Researcher: The target is a VapC toxin family PIN domain ribonuclease from Methanosarcinales: MKLFIDTSAFVARLDKKDACHDAAIEVFTAIARGIYKYNKLYTSNYVLDESVTHILYRRKRHDHAIQMLDLIVNSRYITMLWVTDDVQNRAILLFRKYTDQILSMTDCTSAVLMNEYGMDTIFTFDGDFNAIGFKIIPE

The starting design is a 68-residue minibinder: MTLDEQIDAVIERALRVLERVPASKEQQDRIDLMLFDVKIALAPEPEEQRRKVAEFRRYLEEVVEENQ

Modelled complex:
């Protein structure tokens, strides 16, 4: 099964002080053990930018930002999808449409990519993805 | 044996140890941490990869021996 991994999941996994740290470990452990059937993991170049920048800004540790970079870019199990001009243009339309949800432009590009690649499930701690019709793990 | 094959072998061994060996909770938690590092978060440099794989293999051997 295919799974899209959001910024909040990566940040929670690598930042021990994140309120969702233990929950992120539990999900990644279940994936690594094969308990969860998500064997095709995806993210995007926009999620990469957001995740690396967040760790660098919040922890002020360049080595932790490199650890985040290595996790996302070099994993044998995570495929990075590219936000093309077309994906970005469609994400802009979604951002204009979702006036009642607090979804970032990155979240909108994630939604466009998930629809394009036939993914219905996102690993995130942002409940607003559920409001726009995606299944969220954990939960 | 290629490095990719060594990585796959240590992952498979870790799954067998978790299934078959009555390891303590602390031992299982450490295996899960090392499994994440080798399976999902593996660094790009081959020397670092070899080091992580070797460390994981040695720890799995230790867990098996301690629970005989």

Where do they meet?

Modeller: Every structure and outcome here is computed rather than measured. The site spans the target's helical R13, F28, T29, A32, R33, L71 and N74, and loop residues S75 to Y77. The binder's second helix supplies most contacts, while its first reaches target R33 and R76. Each design is compared with the best so far, the parent.

Researcher: Binder L33, in the second helix, grazes target R13. Would L33E be worth keeping?

Modeller: Yes, predicted binding improves, so it joins the parent. E33 makes no steady contact here, but an acid probably suits the nearby arginine better than leucine does.

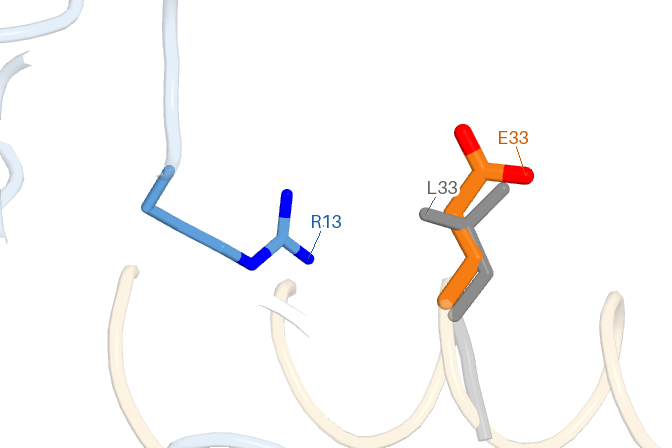
L33E beside target R13, with the old side chain gray, the new one orange and target residues blue. Throughout, dashed lines are the polar contacts of just the one model drawn; the discussion ignores those that don't recur across predictions.

Researcher: Binder K39 lies against target A32 and Y77, hydrogen-bonding to the A32 backbone, and binder loop residue A41 brushes target L71. Does binding rise after K39R/A41F?

Modeller: No, it is predicted to fall. R39 keeps target A32 but loses Y77, while F41 meets target D70 and L71. Binder I40 and L42 gain contacts too, so added contacts need not help. Either replacement could be responsible.

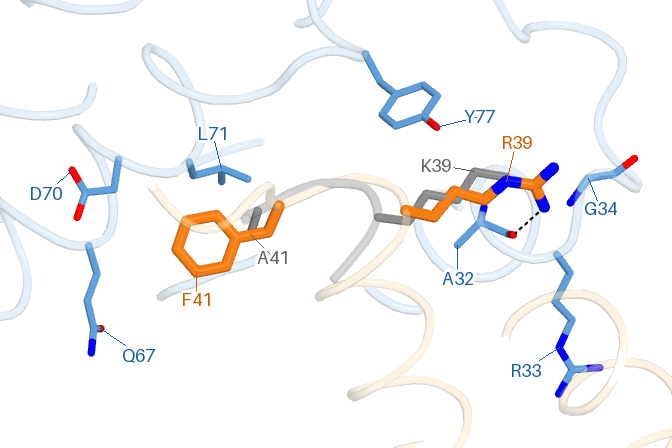
K39R/A41F with target A32, D70, L71 and Y77.

Researcher: How would you rate K39F, replacing that same lysine against target A32 and Y77?

Modeller: Very harmful to binding, the prediction says. F39 touches target I31, A32 and Y77, but its ring cannot supply the hydrogen bond, a likely cost. Binder L35 also loses target R33, and binder P44 loses target N74.

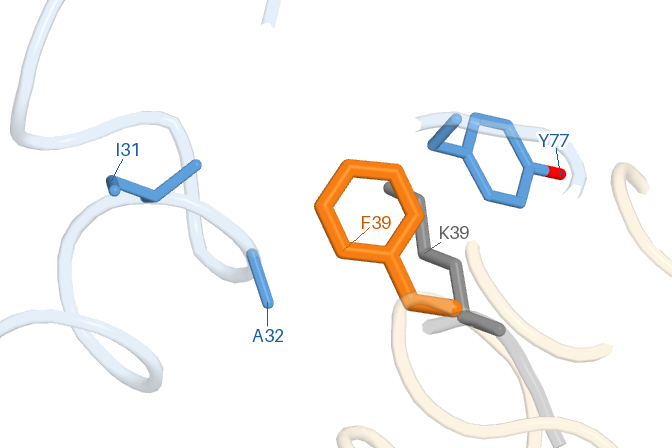
K39F with target I31, A32 and Y77.

Researcher: Binder F36, in the second helix, nestles against target R13, F28 and L71. Does F36M/K39F enhance affinity over the parent?

Modeller: No, predicted affinity is greatly diminished, and no reliable binding position emerges. Losing both the ring at 36 and the lysine's hydrogen bond may explain it.

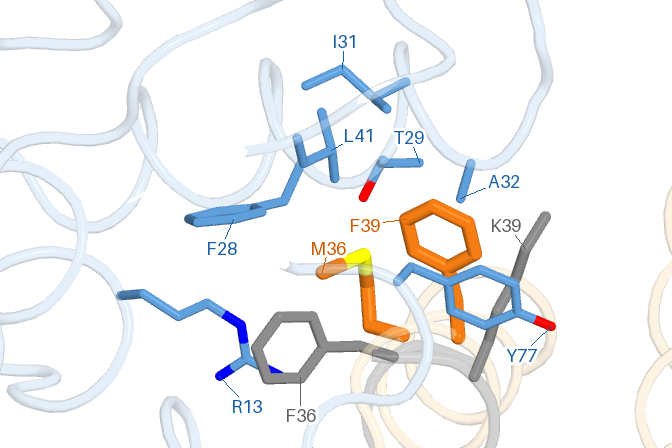
F36M/K39F with target R13, F28, A32 and Y77.

Researcher: Binder D32, a turn before F36, touches target T29 and forms a salt bridge with target R33. Does D32E/F36H impair binding?

Modeller: Yes, modelled binding is severely impaired, and the binder's placement is uncertain. Polar histidine may suit target F28 and L71 poorly, though the longer acid could contribute.

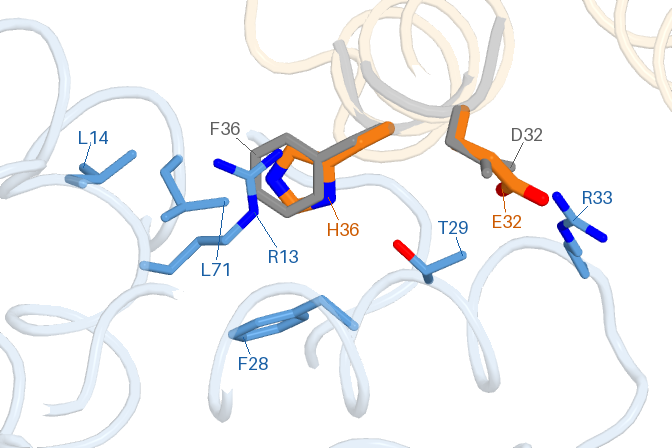
D32E/F36H laid onto the parent's pose, with target R13, F28, T29, R33 and L71.

Researcher: Binder L35, in the second helix, rests on target A32 and R33. True or false: L35I changes binding very little.

Modeller: False; predicted binding deteriorates. I35 keeps target A32, but both it and binder L18 lose target R33, although binder I40 gains target Y77. Branching nearer the backbone probably spoils the fit around the arginine.

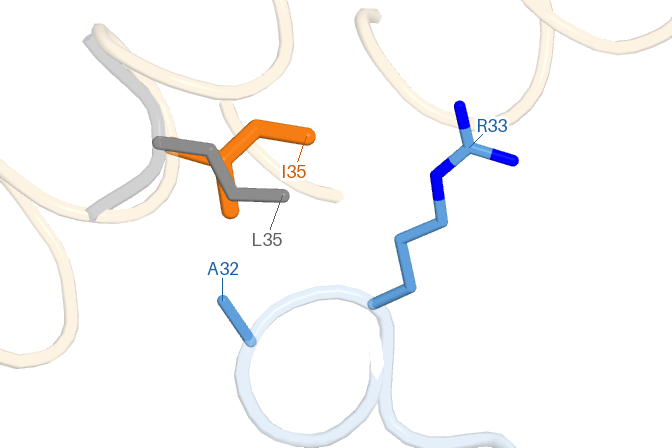
L35I with target A32 and R33.

Researcher: Would D32E alone, at the contact with target T29 and R33, be worth adopting?

Modeller: No, predicted binding declines. E32 keeps both contacts, including the salt bridge, so they don't explain the loss.

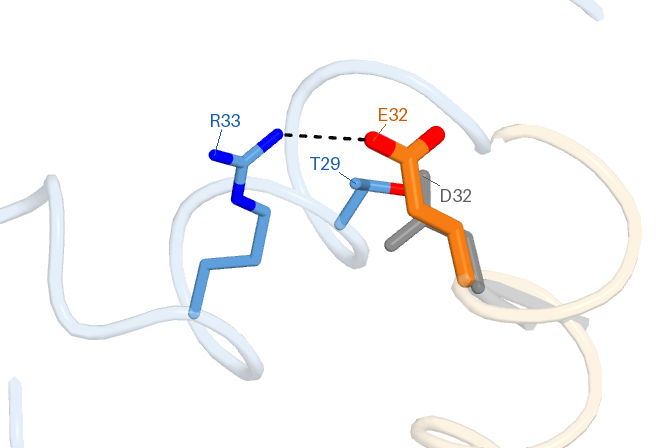
D32E with target T29 and R33.

Researcher: Binder L15, in the first helix, leans on target R33, and binder F36 on target R13, F28 and L71. Does binding rise after L15M/F36L?

Modeller: No, it falls sharply in the prediction, leaving no trustworthy arrangement. Leucine may not cover the patch as a flat ring does, but neither replacement is tried alone.

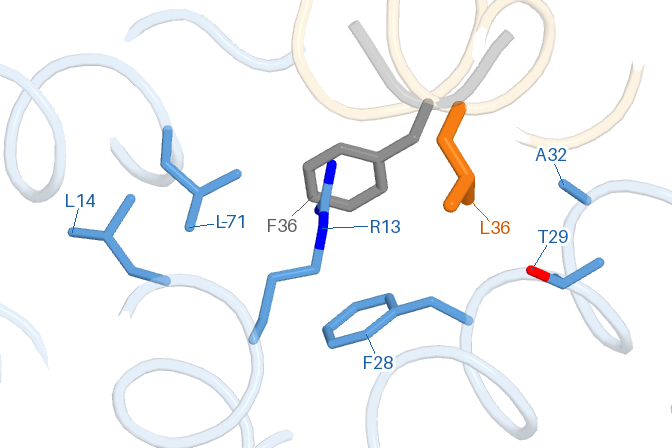
F36L with target R13, F28 and L71.

Researcher: Binder I7, in the first helix, skims target R76, while binder L35 contacts target A32 and R33. Rate I7Q/L35Y.

Modeller: Most likely very harmful to binding, with no dependable complex predicted. Tyrosine may be too bulky against target A32, though I7Q could share the blame.

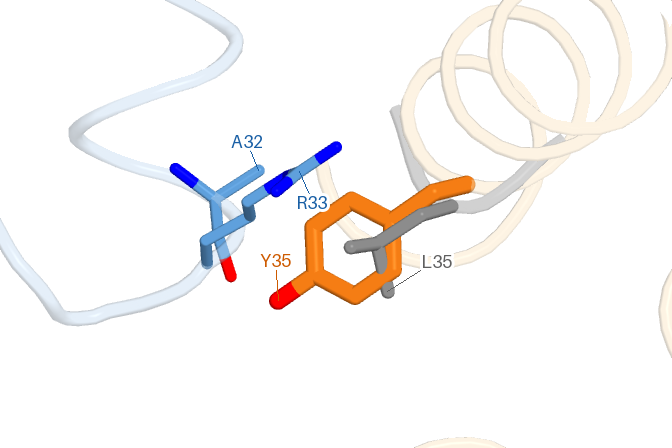
L35Y laid onto the parent's pose, with target A32 and R33.

Researcher: Binder I40 ends the second helix, and its backbone hydrogen-bonds to target S75. Does I40Q enhance affinity?

Modeller: No, computed affinity is much diminished, and the binder finds no clear position. Glutamine has the same backbone atoms, which suggests that the hydrophobic side chain matters.

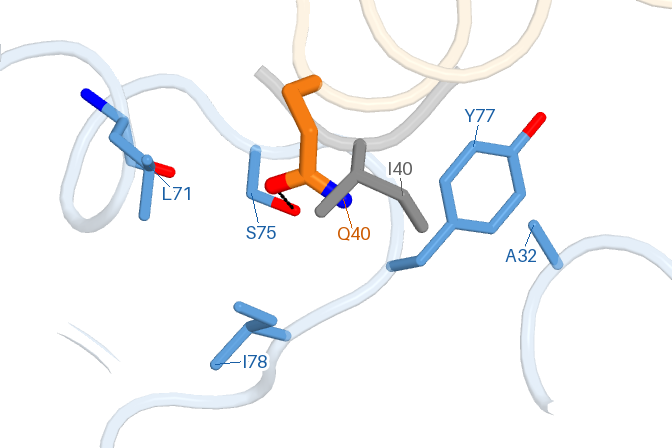
I40Q with target A32, L71, S75 and Y77.

Researcher: In the binder's first helix, I7 grazes target R76 and E19 has no lasting target contact. Does I7T/E19A impair binding?

Modeller: No, it improves predicted binding, and both replacements carry forward. T7 still grazes target R76, and A19 has no steady partner. Elsewhere, binder I40 gains target A32 and Y77, the binder's L42 backbone bonds to target N74, and binder P44 leaves N74. The binder may seat differently, but neither replacement can be singled out.

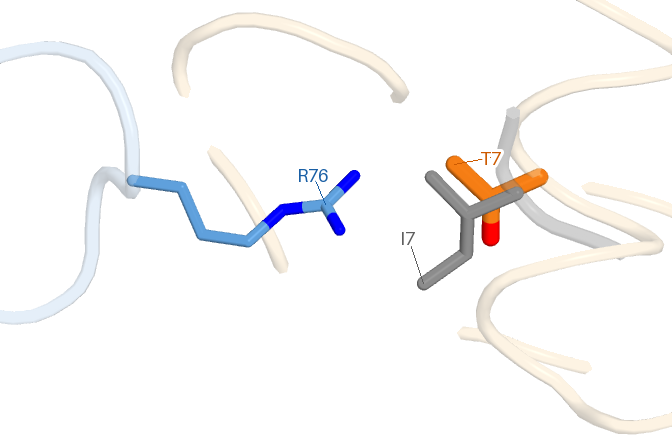
I7T with target R76.

Researcher: Binder L18, in the first helix, lies against target R33. True or false: L18H makes little difference.

Modeller: False; modelled binding deteriorates. H18 keeps the contact, but leucine is plausibly a better match for the arginine's hydrocarbon stem.

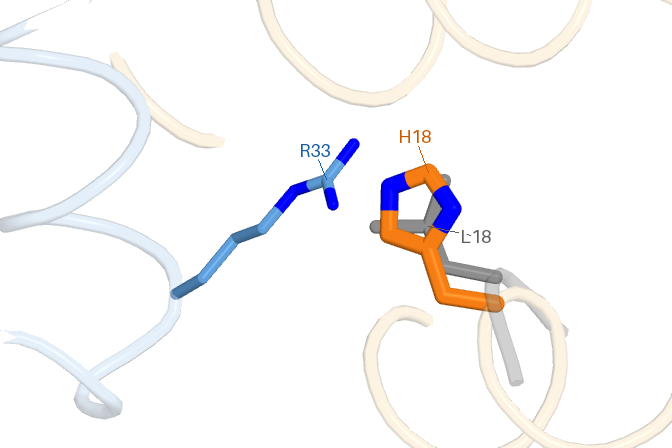
L18H with target R33.

Researcher: Binder I40 now sits against target A32 and Y77, still bonding to S75. Would I40T be worth keeping?

Modeller: No, predicted binding declines steeply, with no reliable placement. Threonine branches like isoleucine but is smaller and polar, so branching alone seems insufficient.

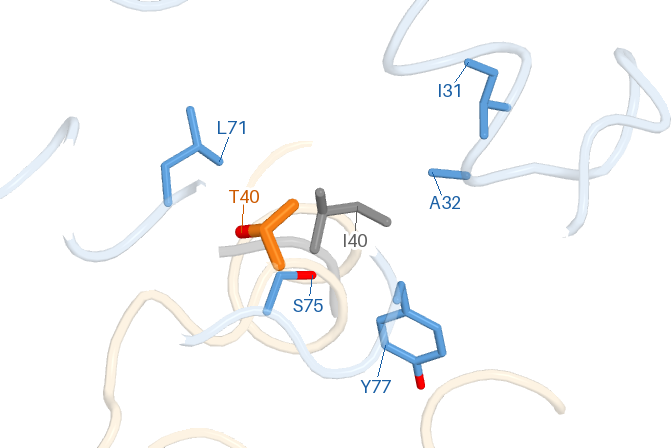
I40T with target A32, S75 and Y77.

Researcher: Binder L15 touches target R33, and binder loop residue P44 now touches target D70. Does binding rise with L15P/P44E?

Modeller: No, it is predicted to fall heavily, and the contacts become uncertain. Proline could disrupt the first helix, and glutamate could repel target D70.

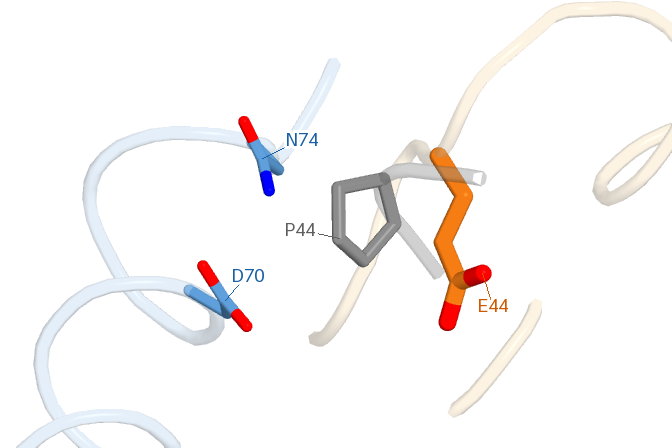
P44E with target D70 and N74.

Researcher: How does P44L rate, replacing only that proline beside target D70?

Modeller: It is expected to be very harmful to binding. L44 meets target N74 instead. Proline's rigidity may hold the loop in a shape that fits the target.

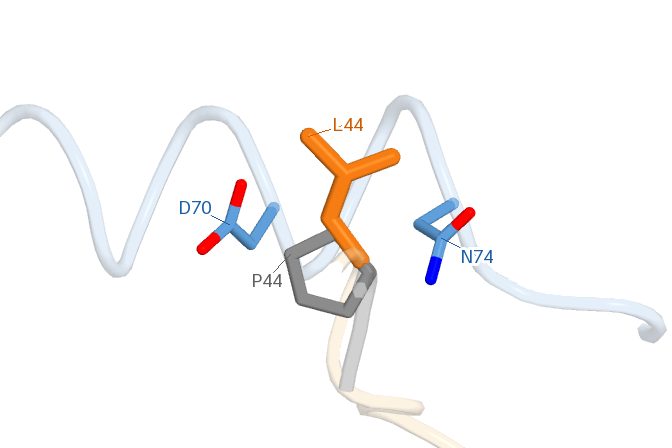
P44L with target D70 and N74.

Researcher: Does I40K, at the contact with target A32, S75 and Y77, enhance affinity?

Modeller: No, predicted affinity is far lower, without a convincing bound arrangement. Burying a charge in this hydrophobic patch is probably costly.

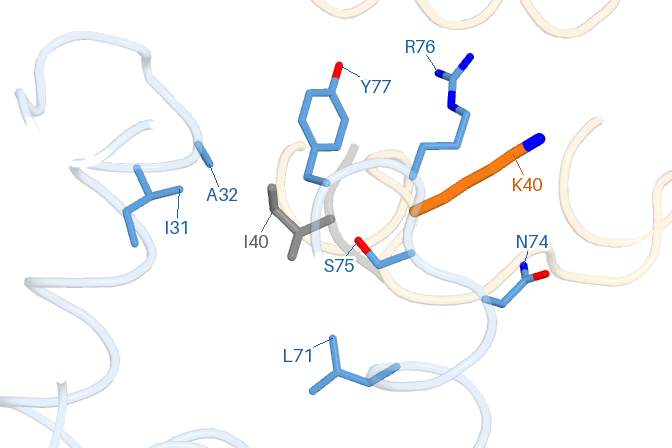
I40K laid onto the parent's pose, with target A32, S75 and Y77.

Researcher: In the current parent, K39 still bonds to target A32 and touches Y77. Does K39F impair binding here?

Modeller: Yes, predicted binding is badly impaired, and this time even the placement is doubtful. The missing hydrogen bond is again a likely cause.

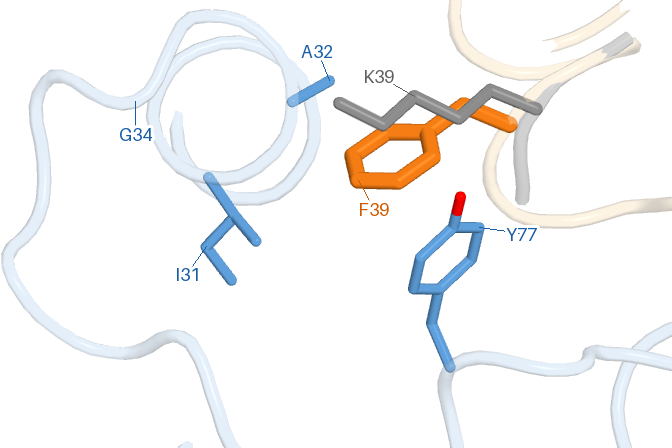
K39F with target I31, A32, G34 and Y77.

Researcher: Binder T2, near the chain's start, has no steady contact. Binder loop residue L42 rests on target R76 and bonds through its backbone to target N74. True or false: T2S/L42N changes binding very little.

Modeller: True, as predicted, so the parent stays. S2 remains free, and N42 only brushes target N74 and R76. Binder I40 gains target F28 and binder P44 gains target N74, perhaps compensating.

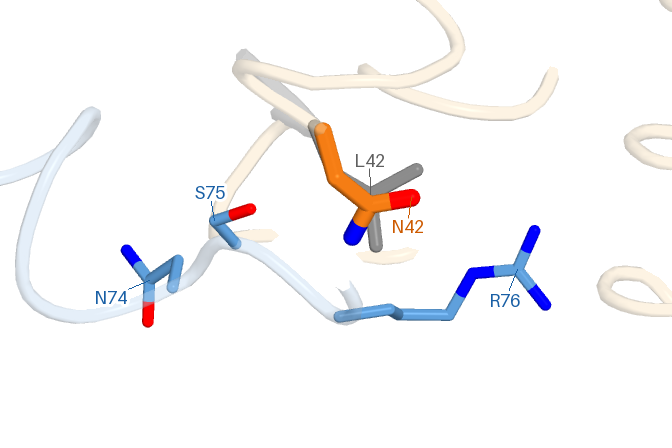
L42N with target N74, S75 and R76.

Researcher: Would L42G, removing that leucine side chain beside target N74 and R76, be worth adopting?

Modeller: Yes, predicted binding improves, and it is kept. G42 trades those contacts for a backbone-to-backbone hydrogen bond with target L71, and binder I40 gains target F28. Glycine's small size and flexibility probably let the loop settle closer.

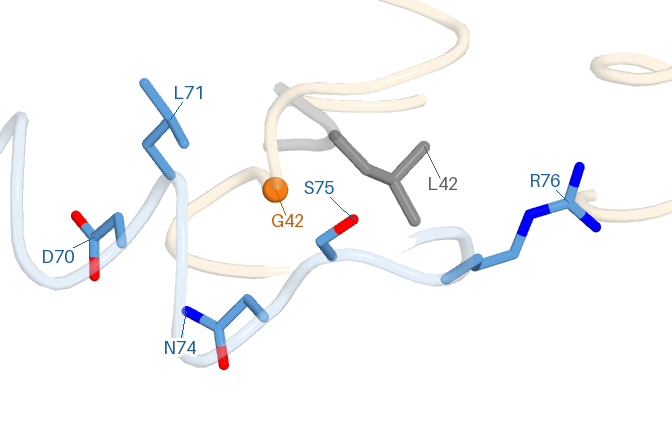
L42G with target L71, N74 and R76.

Researcher: Which design is best overall?

Modeller: The one carrying I7T/E19A/L33E/L42G, predicted to bind far better than the start, with a confidently modelled interface: MTLDEQTDAVIERALRVLARVPASKEQQDRIDEMLFDVKIAGAPEPEEQRRKVAEFRRYLEEVVEENQ

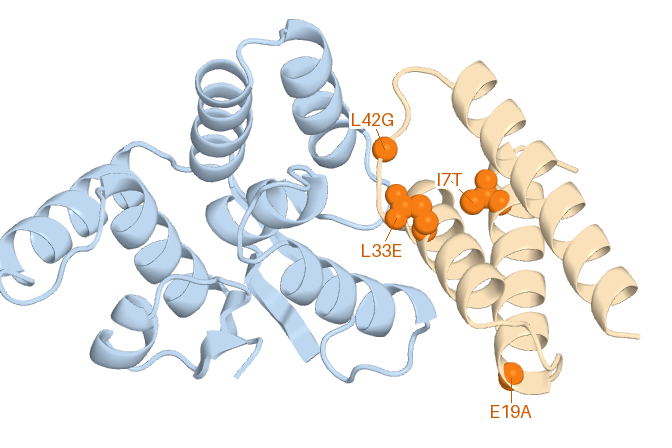
The final complex, with the target pale blue, the binder pale orange and side chains that differ from the start as orange spheres.

Researcher: What does this target want from a binder?

Modeller: The predictions favor a hydrophobic centre on the second helix: F36 against target R13, F28 and L71, and I40 against target F28, A32 and Y77. The case for F36 rests on paired replacements only. Beside them, lysine at 39 bonds to the target's A32 backbone.

Around that centre, they favor acids facing arginines. In the final model, binder D4 and D8 pair with target R76, binder E33 with target R13, and binder D32 with target R33, which binder leucines 15, 18 and 35 also surround. In the binder's loop, they favor glycine at 42 and proline at 44, with the G42 and A43 backbones bonding to target L71 and N74.

They disfavor polar or charged side chains at 40, phenylalanine at 39, leucine at 44 and histidine at 18. Around target R33, even the conservative D32E and L35I lower predicted binding, so length and shape appear to matter alongside chemistry.